Scientist: Which surface of cellular retinoic acid-binding protein 1 does this minibinder cover? Here are the sequences.

Target: MVDAFCATWKLVDSHNFDDYMKALGVGFTTRQVGNVTKPTVVIGQDGDKVVVKTLSTFRNTEISSKLGEEFDETTPDDRHVKSTFTMEGDKFVQVQKWDGKETKFVRELKDGKMVMVSLEYRHR

Starting binder: EDEEEEIEEIAGLNLSKDDAIDALKELRAFFRASGITPLERLAEKKLKVVDEFDMSAMEILIIAVEIFNTYILYYGNNAFEPEEQ

Folding the sequences together gives this model.
């Protein structure tokens, strides 16, 4: 149930993407910019709609929809997508479709944390 | 406040304008190598804006931080913990 995802979620730390960036040759200085980057994800409900907010110092986003209903979303990297929220078992999934492409964001609860993975980019 | 604290943390990196530009260039290369075309294009667009305008190191670093936010939120594999209460 999406209820279990309803909370204010703060990034644990940057070590996962820091190690990946280092392996791809990103320098220490650039990685330090990543270390100060700490977005917050707020997931909640407003009636029968699921609401997902992202919070950062310089930009906030908010999207909302009923589970299973497609909605328009413009992402911070200027993609114009059709998005749908679903539950796949215990996982809270967002599917984005644009330009004949599809991505899934899979949110899963593990050991009291929310793990958020983009399936198309999960090798990172 | 939270905004002031994050701004101080960014400023505390003590990066020059050239260092900030180099960070954006490294992010562009990273997104290219990772196959994340929308972020590669965004980084390229921001580098052109930086080159066209006389932007401060802090302004350029804010751009880099927002690109990192987008990467973490939309392309990453990251763990988040709940805020107490």
């Amino acid at each position: 149930m999406v209820d279990a995802f309803c909370a204010t979620w703060k990034l644990v730390d940057s070590h996962n993407f820091d190690d990946y960036m280092k392996a791809l040759g990103v320098g220490f200085t650039t990685r330090q910019v990543g270390n100060v980057t700490k977005p917050t994800v707020v997931i909640g409900q407003d009636g029968d709609k699921v609401v997902v907010k992202t919070l950062s110092t310089f930009r906030n986003t908010e999207i909302s929809s009923k589970l299973g209903e497609e909605f328009d979303e413009t992402t911070p990297d200027d993609r114009h997508v059709k998005s749908t929220f679903t539950m796949e078992g215990d996982k809270f999934v967002q599917v984005q479709k644009w330009d004949g492409k599809e991505t899934k964001f899979v949110r899963e609860l593990k050991d009291g944390k929310m793990v958020m993975v983009s399936l198309e980019y999960r090798h990172r | 406040e939270d905004e002031e604290e994050e701004i101080e943390e960014i400023a505390g990196l003590n990066l020059s304008k050239d260092d900030a530009i180099d960070a954006l260039k490294e992010l562009r290369a990273f997104f290219r190598a990772s196959g994340i075309t929308p972020l590669e294009r965004l980084a390229e667009k921001k580098l052109k804006v930086v080159d066209e305008f006389d932007m401060s190191a802090m302004e350029i670093l804010i751009i880099a931080v927002e690109i990192f936010n987008t990467y973490i939120l939309y392309y990453g594999n990251n763990a988040f913990e709940p805020e107490e209460q």

Colleague: It covers the target's helices, from about N16 to V36, its loops around F58 and D77, and its strands around K10 and M116. The structures and outcomes here reflect how a prediction model sees the interface, and none is a laboratory measurement. Each step makes substitutions in the template, the best binder so far, and is compared with it.

Scientist: The first step is E1S/E6Q/N69A. E1 has no steady partner, E6 hydrogen-bonds to target T57, and N69 touches target T37 and P39 and bonds to S56. What happens?

Colleague: Predicted affinity rises, and this becomes the template. Q6 keeps a bond to target T57 and adds one to the K38 backbone, A69 touches only P39, and S1 stays free. The added bond or the smaller residue at 69 may help, but their effects cannot be separated.

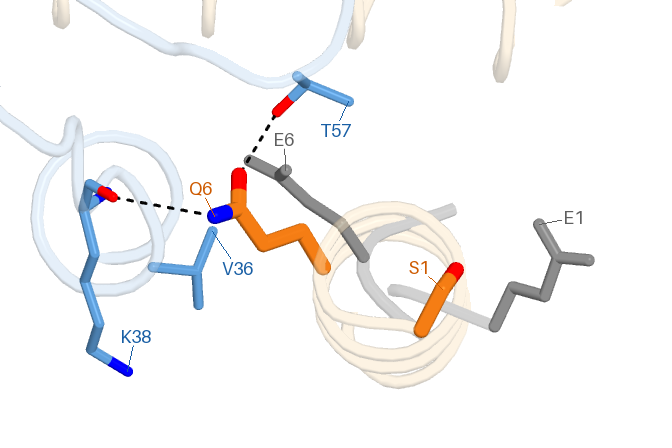
E6Q and E1S are shown with target V36, K38 and T57, with old side chains gray, new ones orange and target residues blue. Here and below, any dashes link polar atoms that lie close in one sampled model; a bond that most other predictions lack is treated as absent in the text.

Scientist: What about Y75L/N78L? Y75, on the binder's fourth helix, hydrogen-bonds to target D77 and R79. N78, on its strand, bonds to target S14 and M116.

Colleague: This is expected to be a much weaker binder. L75 only grazes target S118, while L78 keeps the backbone pairing with M116 but loses the S14 bond. Leucine side chains cannot hydrogen-bond, so either loss could contribute.

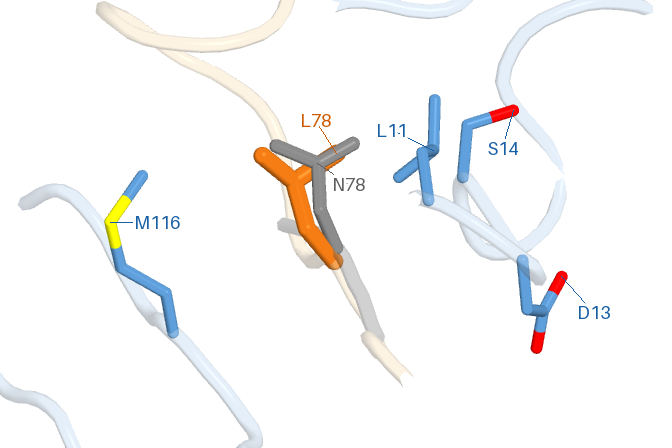
N78L is shown with target L11, D13, S14 and M116.

Scientist: Next is L13M/I62K. L13, in the first helix, rests on target Q32, V33 and V36, and I62 lies against target F58.

Colleague: Predicted affinity hardly moves. Both replacements keep those partners, probably because methionine is also hydrophobic and lysine's carbon chain can lie against a ring.

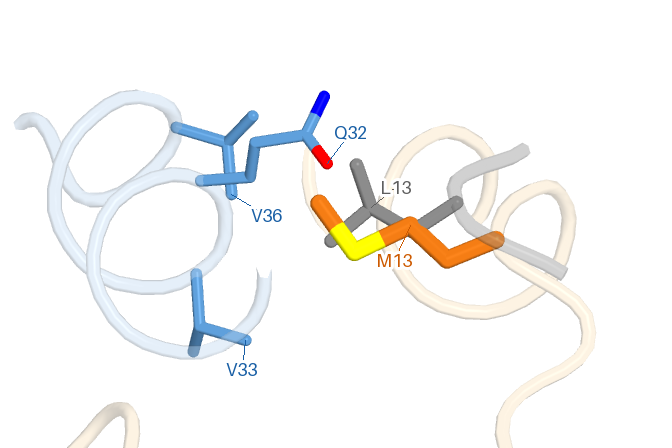
L13M is shown with target Q32, V33 and V36.

Scientist: And S34I/A79T? S34 hydrogen-bonds to target Y20, and A79 pairs through its backbone with target V12 and D13.

Colleague: The modelled interface is about as good as before. I34 trades its bond for packing on target Y20. T79 keeps the pairing, touches V12 and K113, and bonds to H15, though binder N77 loses its own H15 bond. Gains and losses may cancel.

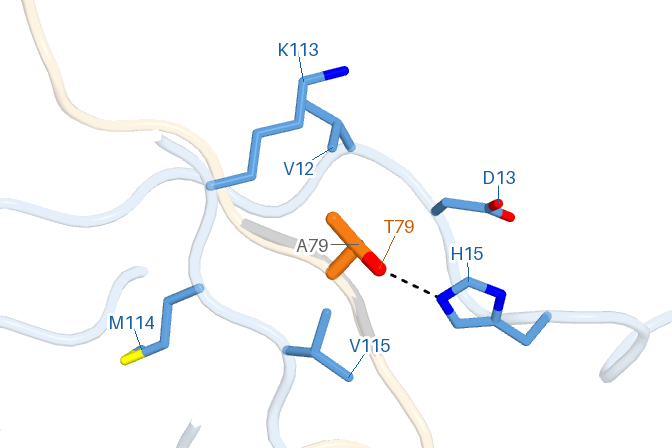
A79T is shown with target V12, D13, H15 and K113.

Scientist: Suppose A79T comes with V65L/E66W. In the fourth helix, V65 touches target T37, while E66 bonds to target S56 and the backbone of T57 and F58.

Colleague: No real change is expected. L65 adds target V33 and T57, W66 packs against R59 and P76, and T79 behaves as before. New packing may offset the glutamate's lost bonds.

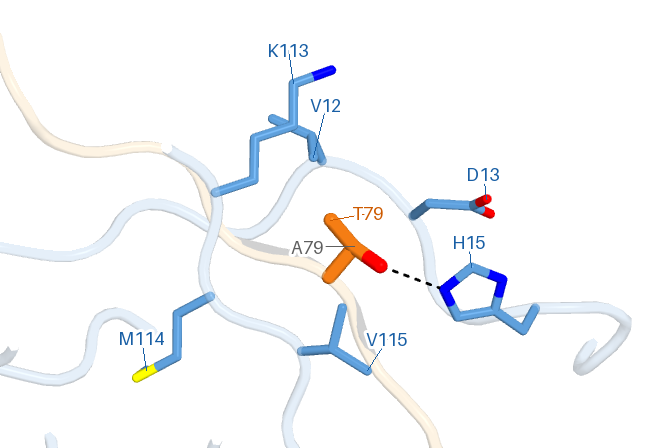
A79T is drawn beside target V12, H15 and K113.

Scientist: How does A69L/F80L fare? A69 touches target P39, and F80 sits among target W9, K10, L11, V41, M114 and M116.

Colleague: The modelled interface deteriorates. L80 keeps the same neighbours but may fill this largely hydrophobic site less well. L69 reaches target T37, S56 and R59 too, while binder I72 loses P39, which suggests crowding.

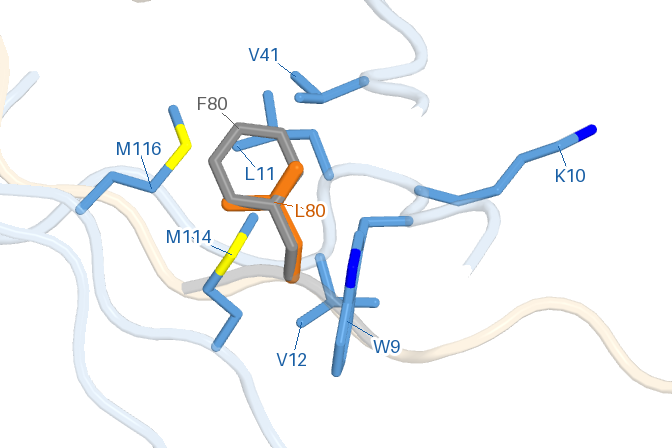
F80L is shown with target W9, L11, V41, M114 and M116.

Scientist: Consider E9R/L39Y/A64K. E9 forms a salt bridge with target K38, L39 touches target D77, and A64 barely reaches target V33.

Colleague: These are expected to hurt badly. No reliable binding arrangement emerges, so there are no new contacts to read. Arginine could repel target K38, or the larger residues could disrupt the binder's fold, but both are guesses.

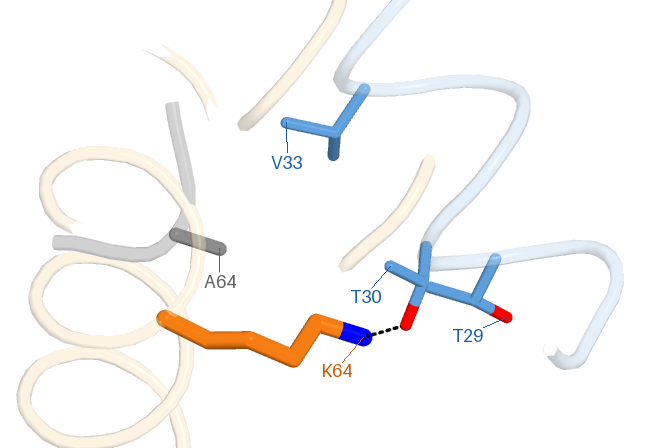
A64K is shown with target T29, T30 and V33.

Scientist: What of E66D/A79T, which alters the residue bonded to the target's S56 to F58 loop and the one paired with target V12 and D13?

Colleague: Predicted affinity stays level. The shorter D66 only brushes that loop, while T79 again bonds to target H15. The glutamate's bonds appear dispensable, unless threonine compensates.

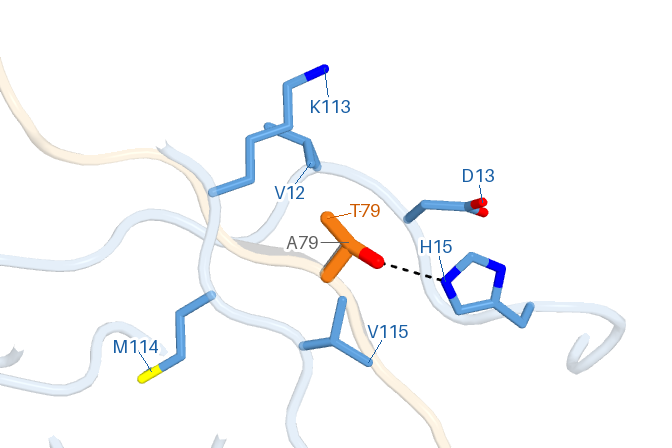
A79T appears with target V12, D13, H15 and K113.

Scientist: Then D19T/L73I/Y75N. D19 grazes target T29, L73 packs against target P39 and T54, and Y75 has its bonds to target D77 and R79.

Colleague: This is expected to bind about as well as the template. T19 settles on target T29, I73 keeps both partners, and N75 barely meets S118. So the tyrosine's bonds can be lost without a net penalty here, perhaps offset by new packing from binder T19, I10 and L27.

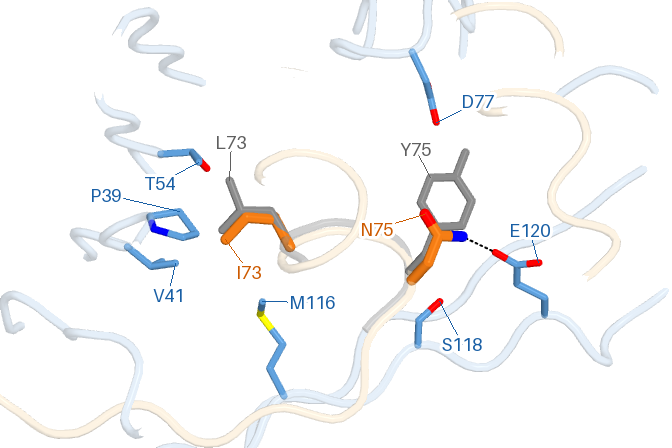
L73I and Y75N are shown with target P39, T54, D77 and S118.

Scientist: And Y75F/E81P? Besides its bonds, Y75 packs against target D77 and Y121. E81 pairs with the backbone of target K10 and touches V12 and K113.

Colleague: Predicted affinity falls sharply. F75 keeps the packing but has no hydroxyl to bond with. P81 retains a backbone bond to target K10 and loses V12. Proline lacks an amide hydrogen and suits strands poorly, so it may strain the pairing, though the contacts don't explain so large a drop.

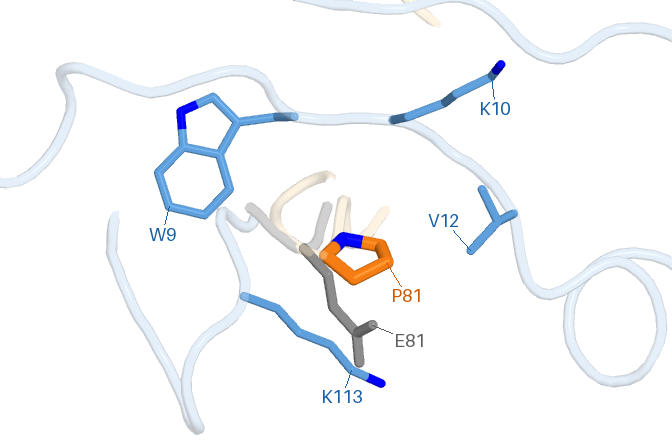
E81P is shown with target W9, K10, V12 and K113.

Scientist: What does E26R/A79S do? E26, in the second helix, bonds to target T30 and the G27 backbone, and A79 pairs with target V12 and D13.

Colleague: The pair is expected to hurt. R26 makes only glancing contact, and S79 pairs with target V12 alone. Glutamate can accept hydrogen bonds where arginine's side chain only donates, which may explain part of the loss.

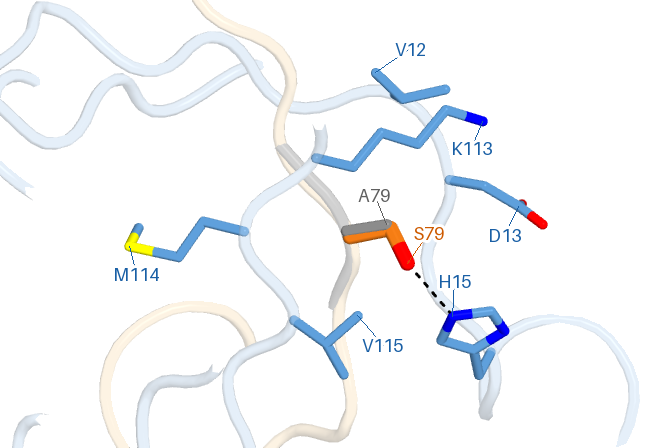
A79S is shown with target V12, D13, H15 and K113.

Scientist: Take S34H/L42H/F80T. S34 bonds to target Y20, L42 touches target D77, and F80 fills its site between the target's strands.

Colleague: A weaker binder is predicted. H34 loses target Y20, and H42 still touches D77. T80 keeps its backbone pairing but no longer packs against V41, M114 or M116. As with leucine, a smaller residue may underfill the site.

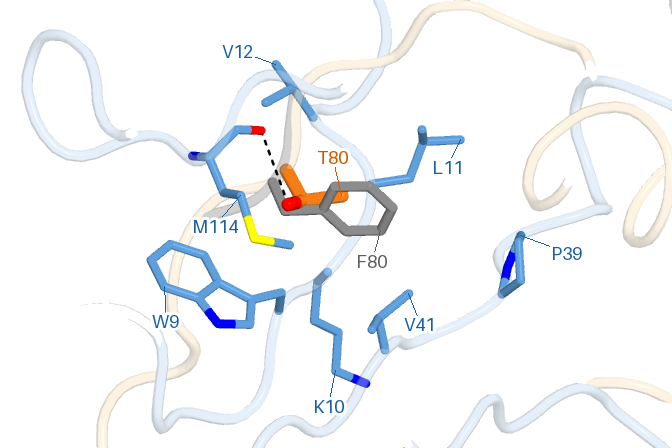
F80T is shown with target W9, L11, V41 and M114.

Scientist: How about L15I/E66D? L15, in a binder loop, touches target T29, and E66 bonds to target S56, T57 and F58.

Colleague: The modelled interface neither improves nor deteriorates. I15 keeps target T29, and D66 shifts to R59. With threonine 79 absent this time, the case that E66's bonds are dispensable grows stronger.

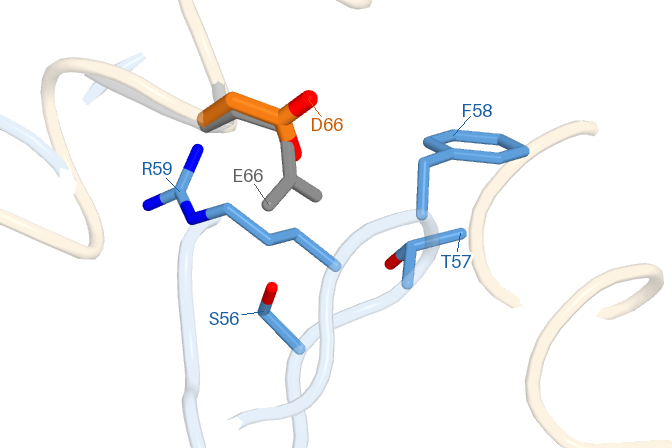
E66D is shown with target S56, T57, F58 and R59.

Scientist: And A69L/Y71L, where A69 touches target P39 and Y71 rests on target F17?

Colleague: Predicted affinity falls. L71 still touches target F17, though binder F68 loses it, and L69 again spreads to T37, S56 and R59. Both designs with L69 do worse, which suggests that bulk is unwelcome there, although neither isolates it.

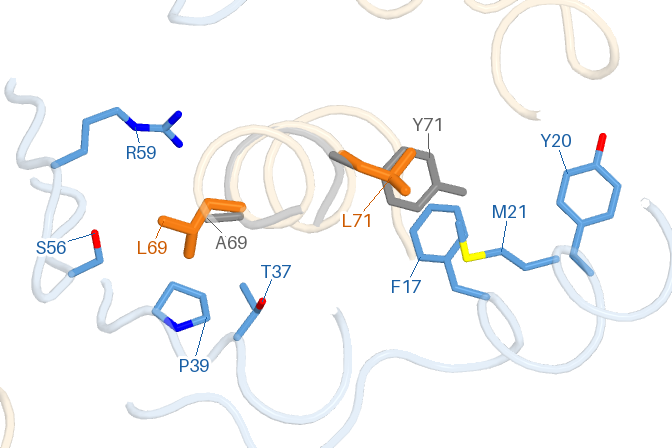
A69L and Y71L are shown with target F17, T37, P39, S56 and R59.

Scientist: Next is D2S/Y75D/N77L. D2 forms a salt bridge with target K10, Y75 bonds to target D77 and R79, and binder N77 pairs with target H15 and touches V117.

Colleague: The modelled interface deteriorates. S2 has no steady partner, D75 turns to a salt bridge with target R122, and L77 shifts toward N16 and Y20. The new bridge apparently cannot make up for the contacts given up.

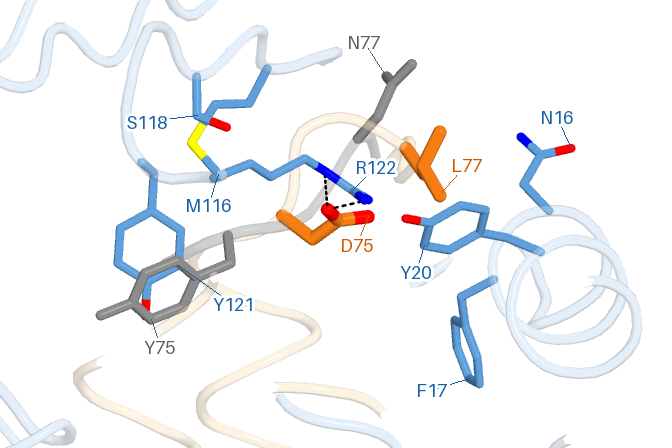
N77L and Y75D are shown with target N16, Y20, Y121 and R122.

Scientist: What about L27I/L61Y/Y75W? L27 and L61 only skim target T30 and V33, respectively, while Y75 engages target D77, R79 and Y121.

Colleague: This is expected to be a weaker binder. I27 and Y61 now pack against those neighbours. W75 bonds to target D77 and lies against R79 and W98. However, binder E9 loses its salt bridge and L13 loses target Q32 and V33, so the added bulk may displace the first helix.

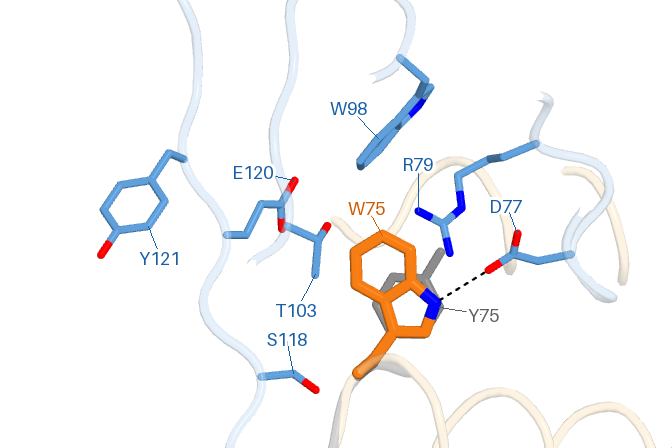
Y75W is shown with target D77, R79, W98 and Y121.

Scientist: And F30Y/Y71A? F30 sits among target F17, Y20, M21, L24 and V26, and Y71 touches target F17.

Colleague: Predicted affinity is essentially unchanged. Y30 keeps all those neighbours, while A71 makes no lasting contact. The ring at 71 seems dispensable here, which points further toward L69 in the earlier A69L/Y71L result.

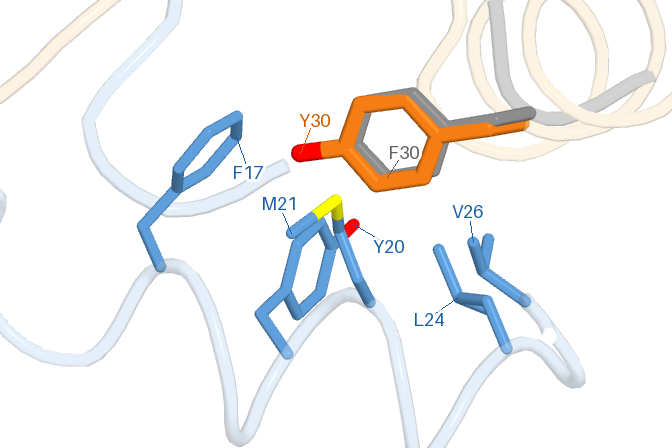
F30Y is shown with target F17, Y20, M21, L24 and V26.

Scientist: What happens with E3P/I62K? E3, at the start of the first helix, barely reaches target T57 and F58, and I62 packs against F58.

Colleague: The modelled interface improves, and this becomes the template. P3 only brushes target T57 and K62 stays on F58, while binder I10 gains V36 and T57. Proline often suits a helix's first turn and may help position it. I62K made no difference alongside L13M, which hints at E3P without isolating it.

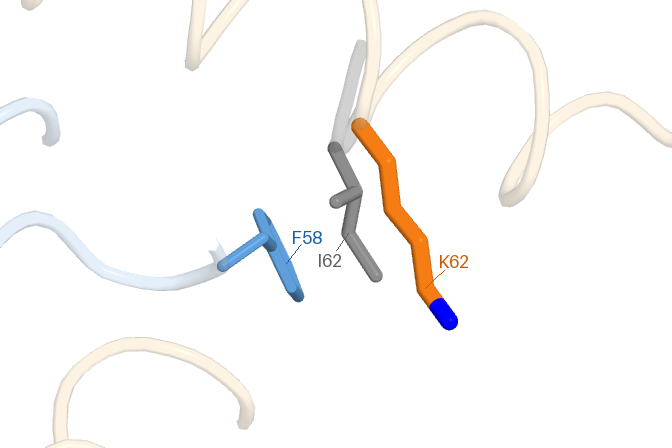
I62K is shown with target F58.

Scientist: Which design comes out best overall?

Colleague: That one, carrying E1S/E3P/E6Q/I62K/N69A. It has a confidently modelled interface and is expected to be a stronger binder than the starting design.

Final binder: SDPEEQIEEIAGLNLSKDDAIDALKELRAFFRASGITPLERLAEKKLKVVDEFDMSAMEILKIAVEIFATYILYYGNNAFEPEEQ

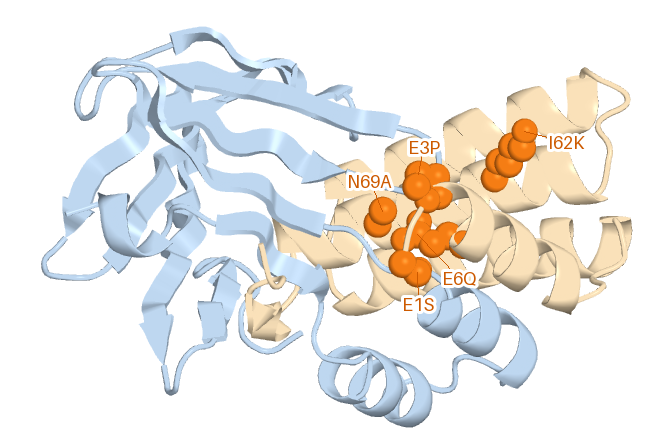
The final complex is shown with the target pale blue, the binder pale orange and side chains that differ from the start as orange spheres.

Scientist: So what does this target want from a binder?

Colleague: The predictions favor hydrophobic packing on its helices and backbone pairing with its strands. Binder positions 30 and 68 carry aromatic rings against the helices, with I10 and L13 alongside and I72 and L73 on target P39. Binder residues 77 to 83 supply the pairing, with phenylalanine preferred at 80. They also favor a small residue at 69, glutamates at 9 and 26, and the combination of proline at 3 and glutamine at 6 found in the best design. Tyrosine is the safest choice at 75, though asparagine is tolerated in one combination. Positions 62, 66 and 71 appear permissive, and 79 accepts threonine.

The predictions disfavor designs with leucine at 69, smaller residues at 80, proline at 81, or arginine at 9 or 26. Since substitutions always come in groups, each of these preferences remains an inference.